# Mutating a nanobody against a TlpA family protein disulfide reductase

The target is a TlpA family protein disulfide reductase from Sphingobacterium sp. SGL-16.

Target sequence: MNHVRYSQILLDFWASWCGPCRKENPHVVAAYNTFKDKGFTVFGVSLDRDSQKEAWIKAIKDDGLDQWTHVSDLKFWSNEAALKYGVTGIPQNYLIDPSGKIIAKNLRGEQLHKTLEALLK

Starting nanobody, numbered sequentially along the chain: QVQLQESGGGLVQAGGSLRLSCAASGHTFSINAMGWFRQAPGKEREFVGAISFYEDRTSYADSVKDRFTISRDNAKNTVYLEMNNLKPEDTAVYYCAATDRVYYRIDREEYYDYWGQGTQVTVSS

Every structure and outcome here comes from computation, and no affinity has been measured.

## CDR3 and the target surface around I90

Does R101V+V102S improve on the starting design? No, predicted binding declines. In the binder's CDR3, R101 hydrogen-bonds to target N106 and the G89 backbone, whereas valine can only rest against G89 and I90. S102 keeps the backbone bond to target I90 but gives up valine's packing on W17 and P20. New contacts elsewhere apparently fail to compensate.

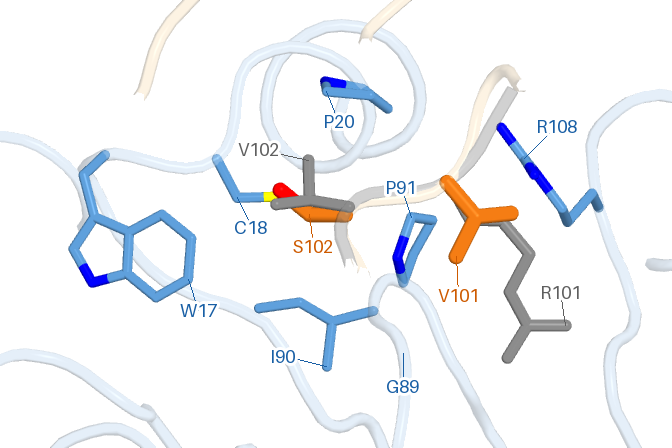
R101V+V102S near target W17, P20, G89 and I90, with old side chains gray, new ones orange and target residues blue. Throughout, dashed lines are the polar contacts of just the one model drawn; the description keeps to bonds found in a majority of the models.

Is R101K+V102G+Y111R likely to hurt the interaction? Yes, the prediction is far worse, with no reliable binding pose. Lysine preserves the charge, but glycine removes the side chain facing target W17 and P20, and arginine replaces a ring lying against T88. Their effects cannot be separated.

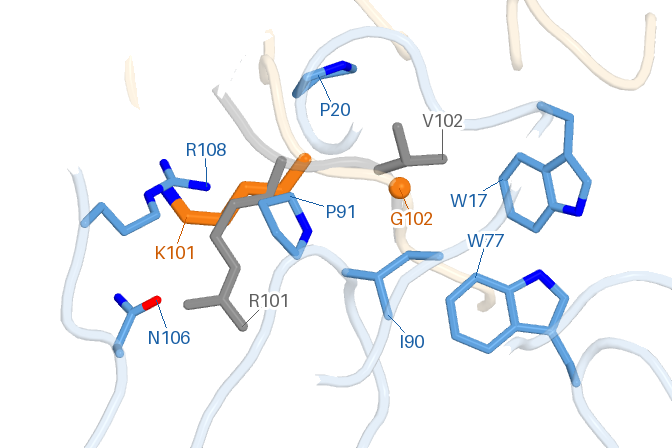
R101K+V102G near target W17, P20, I90 and N106.

Does R101Q+Y104S enhance binding? No, modelled binding drops sharply, and the nanobody cannot be placed with confidence. Glutamine lacks arginine's reach and charge, while serine removes the ring that meets target W77 and T88. Either could matter.

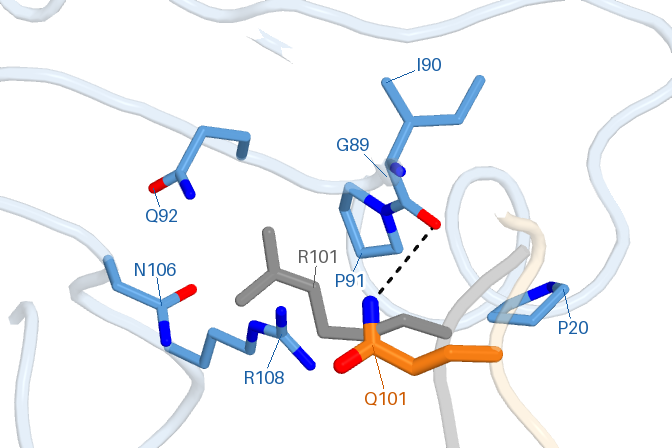
R101Q near target G89, N106 and R108.

Which binds more strongly, Y54I+R101N or the starting design? The starting design, by a wide predicted margin, and the candidate's pose is uncertain. CDR2 loses the aromatic ring against target W17, and asparagine may be too short for the bonds R101 makes.

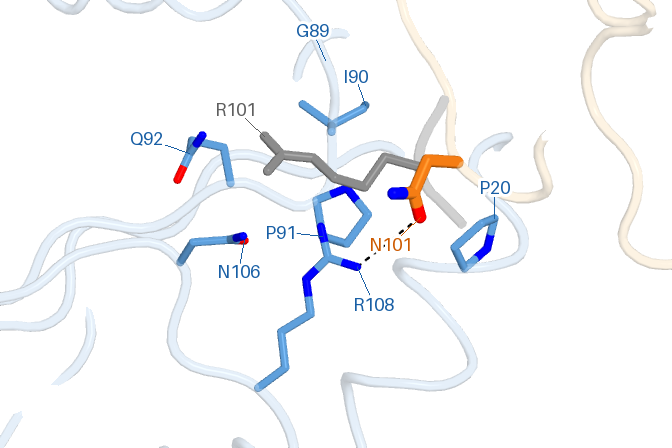
R101N beside target G89, P91 and N106.

Does R101Y+V102P+Y104G improve binding? No, it is predicted to be far weaker, without a dependable pose. Proline has no backbone NH to donate near target I90, and glycine may loosen the loop facing T88. The starting design remains the current lead.

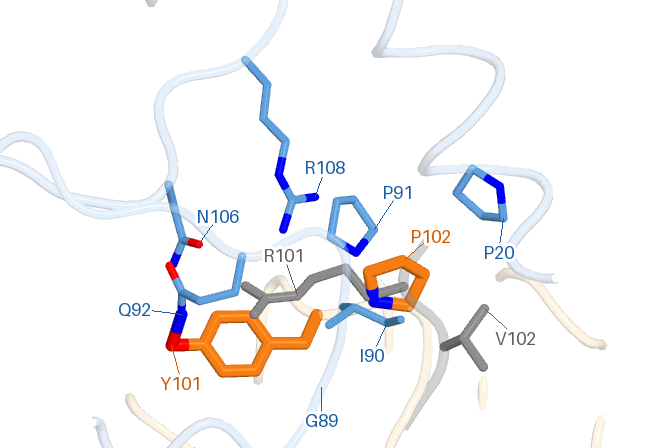
R101Y+V102P near target P20, I90 and N106.

## The binder loops around target W17 and K23

Is F29Y+Y54S+V102S likely to hurt? No, it is predicted to help, and it becomes the current lead. In CDR1, Y29 keeps the backbone bond to target K23 and adds packing against it. S54 trades contact with target W17 for a hydrogen bond to the G19 backbone, while binder E55 now leans on W17. S102 retains its backbone bond to target I90. V102S also featured in a weaker candidate, so its own contribution is unclear.

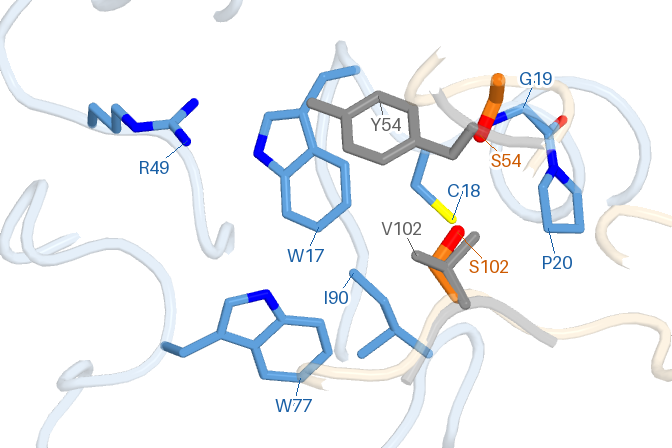
Y54S+V102S near target W17, G19, P20 and I90.

Does E55D+R101S+Y103E enhance binding? No, computed binding falls steeply, and no convincing pose emerges. The mutations shorten the side chains reaching target W17 and N106, and put a charge where a ring covers T88 and G89.

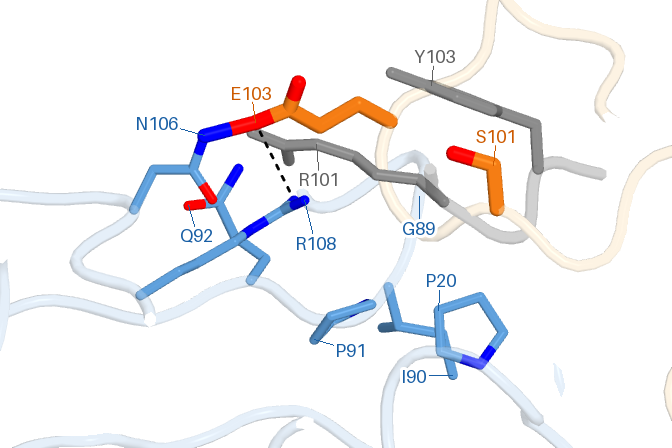
R101S+Y103E near target G89, N106 and R108.

How does E55L+R101A rank against the current lead? The lead is predicted to bind far more strongly, and the candidate's placement is unreliable. Leucine might seem suited to target W17, but alanine cannot supply arginine's hydrogen bond to N106.

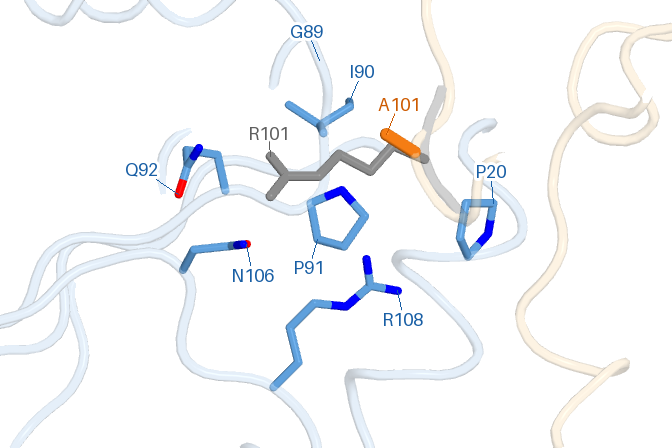
R101A, laid onto the earlier design's pose, near target G89, N106 and R108.

Does Y29D+N32S improve binding? No, predicted binding declines. An acid beside target K23 sounds attractive, yet D29 forms no salt bridge and loses the backbone bond. S32 touches target P20 as asparagine does, but binder S54 lets go of G19.

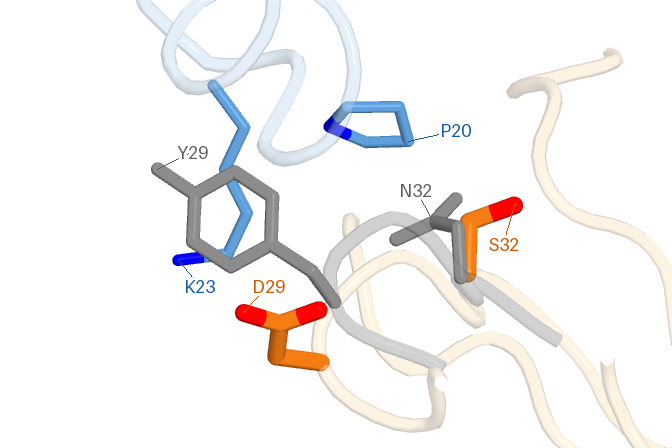
Y29D+N32S beside target P20 and K23.

Is Y29W+E55D likely to hurt? Yes, badly, in the prediction. Tryptophan preserves tyrosine's contacts with target K23, but the shorter D55 no longer holds against W17, and binder S54 loses its bond to G19. That suggests trouble in CDR2, though neither mutation is tested alone.

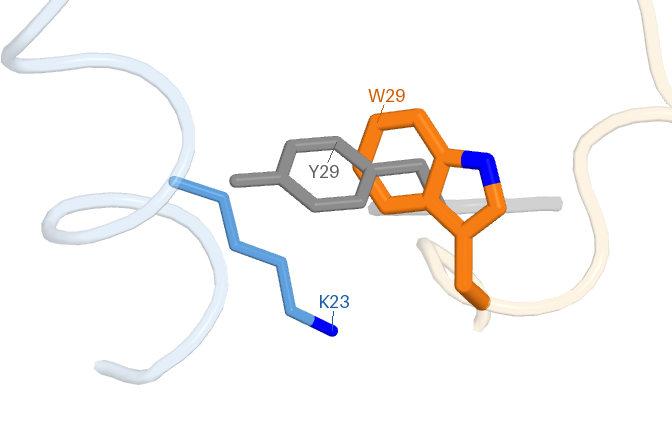
Y29W beside target K23.

## Target P91, N106 and the K23 helix

Does R101K+Y104D enhance binding? Yes, modelled binding improves, and both mutations carry forward. R101 bonds to target N106 but sits close to R108, another positive charge. K101 keeps that bond, avoids the close approach, lies along I90 and P91, and bonds to the P91 backbone. D104 preserves contact with target W77 and restores the packing and backbone bond with T88 that the lead lacks. The earlier R101K candidate may therefore have suffered from its other mutations.

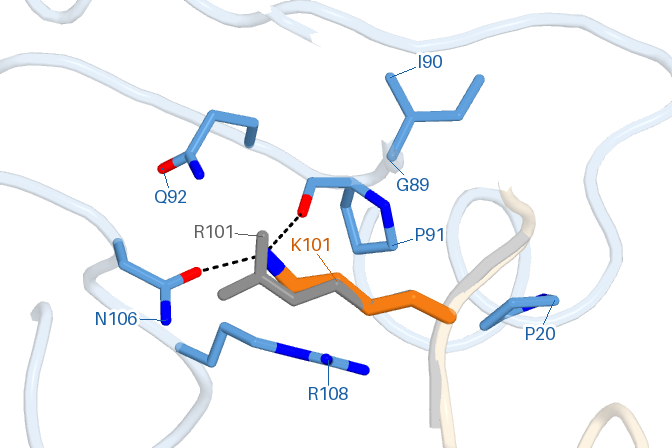
R101K among target I90, P91, N106 and R108.

Which binds more strongly, S30Y+D104N or the current lead? The candidate is predicted to be stronger and takes over as the lead. Binder S30 only grazes the target, whereas tyrosine stretches along K23 and hydrogen-bonds to E24 and H27 in the helix. N104 repeats aspartate's contacts, so Y30 is the likelier source of the gain, although removing a charge could also contribute.

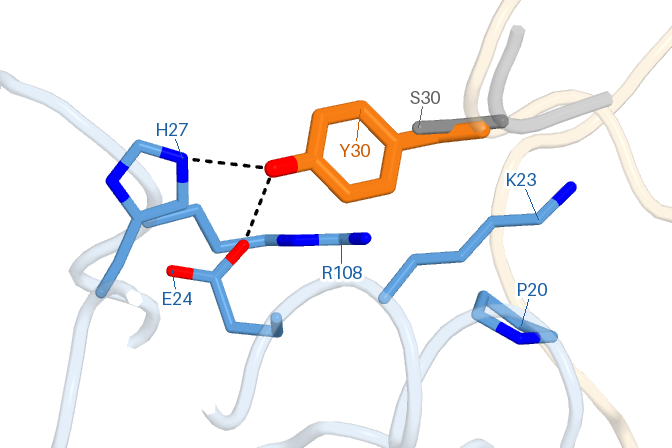
S30Y beside target K23, E24 and H27.

Does S54N+K101R+S102T improve binding? No, predicted binding falls a long way. Arginine keeps lysine's hydrogen bonds but loses its packing on target P91 and again crowds R108 with positive charge. N54 bonds to the backbone of target W17 in place of G19, and binder E55 slips off W17. T102 makes the same contacts as serine.

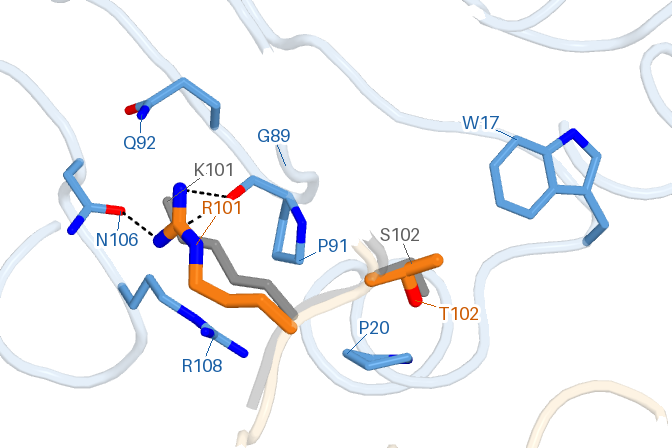
K101R+S102T near target W17, P91, N106 and R108.

## Contacts with target W17, T88 and R108

Is E55P+N104I likely to hurt? Yes, the interaction is expected to weaken. Proline still touches target W17, and isoleucine preserves the contacts with W77 and T88. Binder Y30 loses its bond to target E24, but other contacts appear, so the decline is not clearly explained.

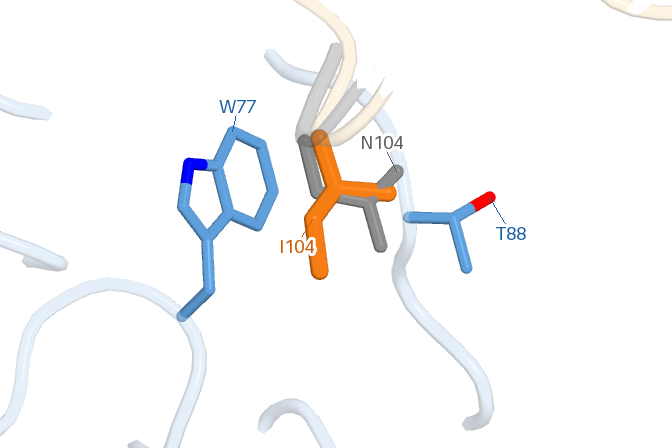
N104I beside target W77 and T88.

Does Y30S+E55L+Y111F enhance binding? No, it greatly reduces computed binding. Serine gives up tyrosine's hold on target K23, E24 and H27, and leucine fails to settle on W17. F111 lacks the hydroxyl with which tyrosine bonds to target T88. The binder's bond to G19 and its backbone bond to T88 also disappear.

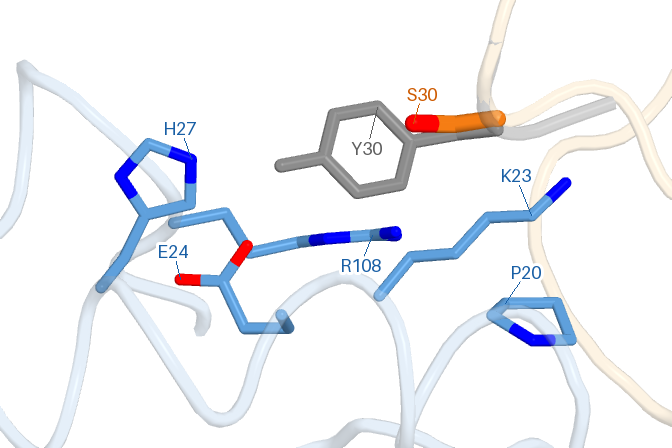
Y30S near target K23, E24 and H27.

How does Y29A+Y30F+D100S rank against the current lead? The lead is far stronger in the prediction. A29 keeps only the backbone bond to target K23. F30 hardly reaches the helix, suggesting that tyrosine's hydroxyl anchors the ring. S100 still hydrogen-bonds to target R108, but a neutral side chain cannot replace aspartate's salt bridge.

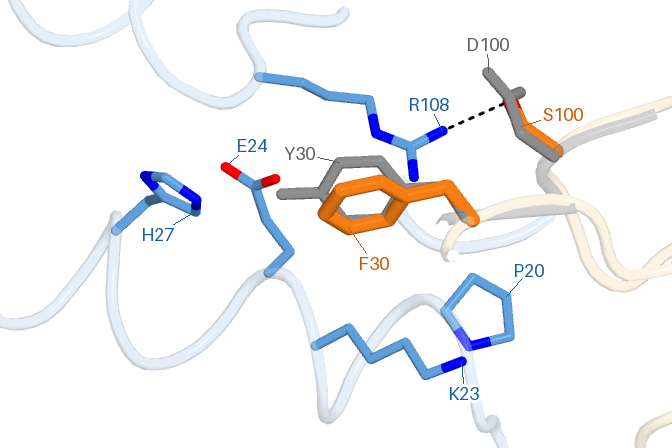
Y30F+D100S near target K23, E24, H27 and R108.

Does K101F+Y103I improve binding? No, predicted binding is much weaker. Phenylalanine fits against target I90, P91 and R108 but cannot make lysine's hydrogen bonds. Isoleucine only brushes target T88 and G89, where tyrosine's flat ring rests.

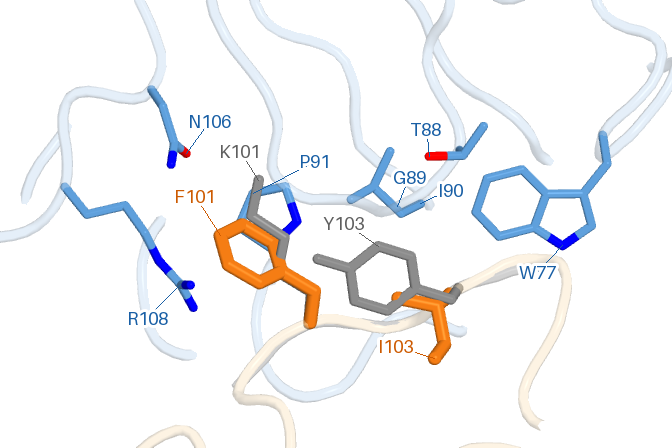
K101F+Y103I near target T88, G89, P91 and N106.

## What this target wants from a binder

The best design carries F29Y+S30Y+Y54S+R101K+V102S+Y104N. It has a confidently modelled interface and is predicted to bind far better than the starting nanobody.

Final sequence: QVQLQESGGGLVQAGGSLRLSCAASGHTYYINAMGWFRQAPGKEREFVGAISFSEDRTSYADSVKDRFTISRDNAKNTVYLEMNNLKPEDTAVYYCAATDKSYNRIDREEYYDYWGQGTQVTVSS

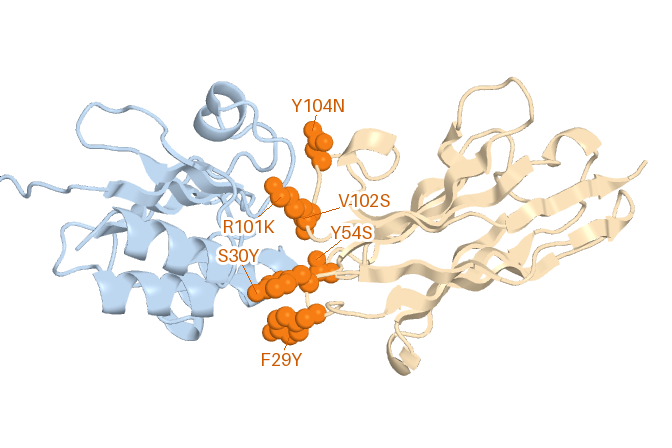
The final complex, with the target pale blue, the binder pale orange and side chains that differ from the start as orange spheres.

Because every candidate combines mutations, preferences at single positions are inferences. In CDR3, the predictions favor aspartate at 100 to pair with target R108, and lysine at 101 to lie along I90 and P91 while bonding to P91 and N106. Binder positions 102 and 104 bond through their backbones to target I90 and T88, and small polar residues, serine and asparagine, suffice there. Tyrosine is favored at 103 to cover target T88 and G89, and at 111 to bond to T88.

In CDR1, the predictions favor tyrosines at 29 and 30 against target K23, with Y30 also bonding to E24 and H27, and N32 resting on P20. In CDR2, they favor serine at 54 for the target's G19 backbone and glutamate at 55 against W17.

They argue against uncharged residues at binder position 101, glycine or proline at 102, and aspartate or leucine at 55. Swapping Y30 or Y111 for phenylalanine also looks unwise, since their hydroxyls appear to supply the bonds to the target.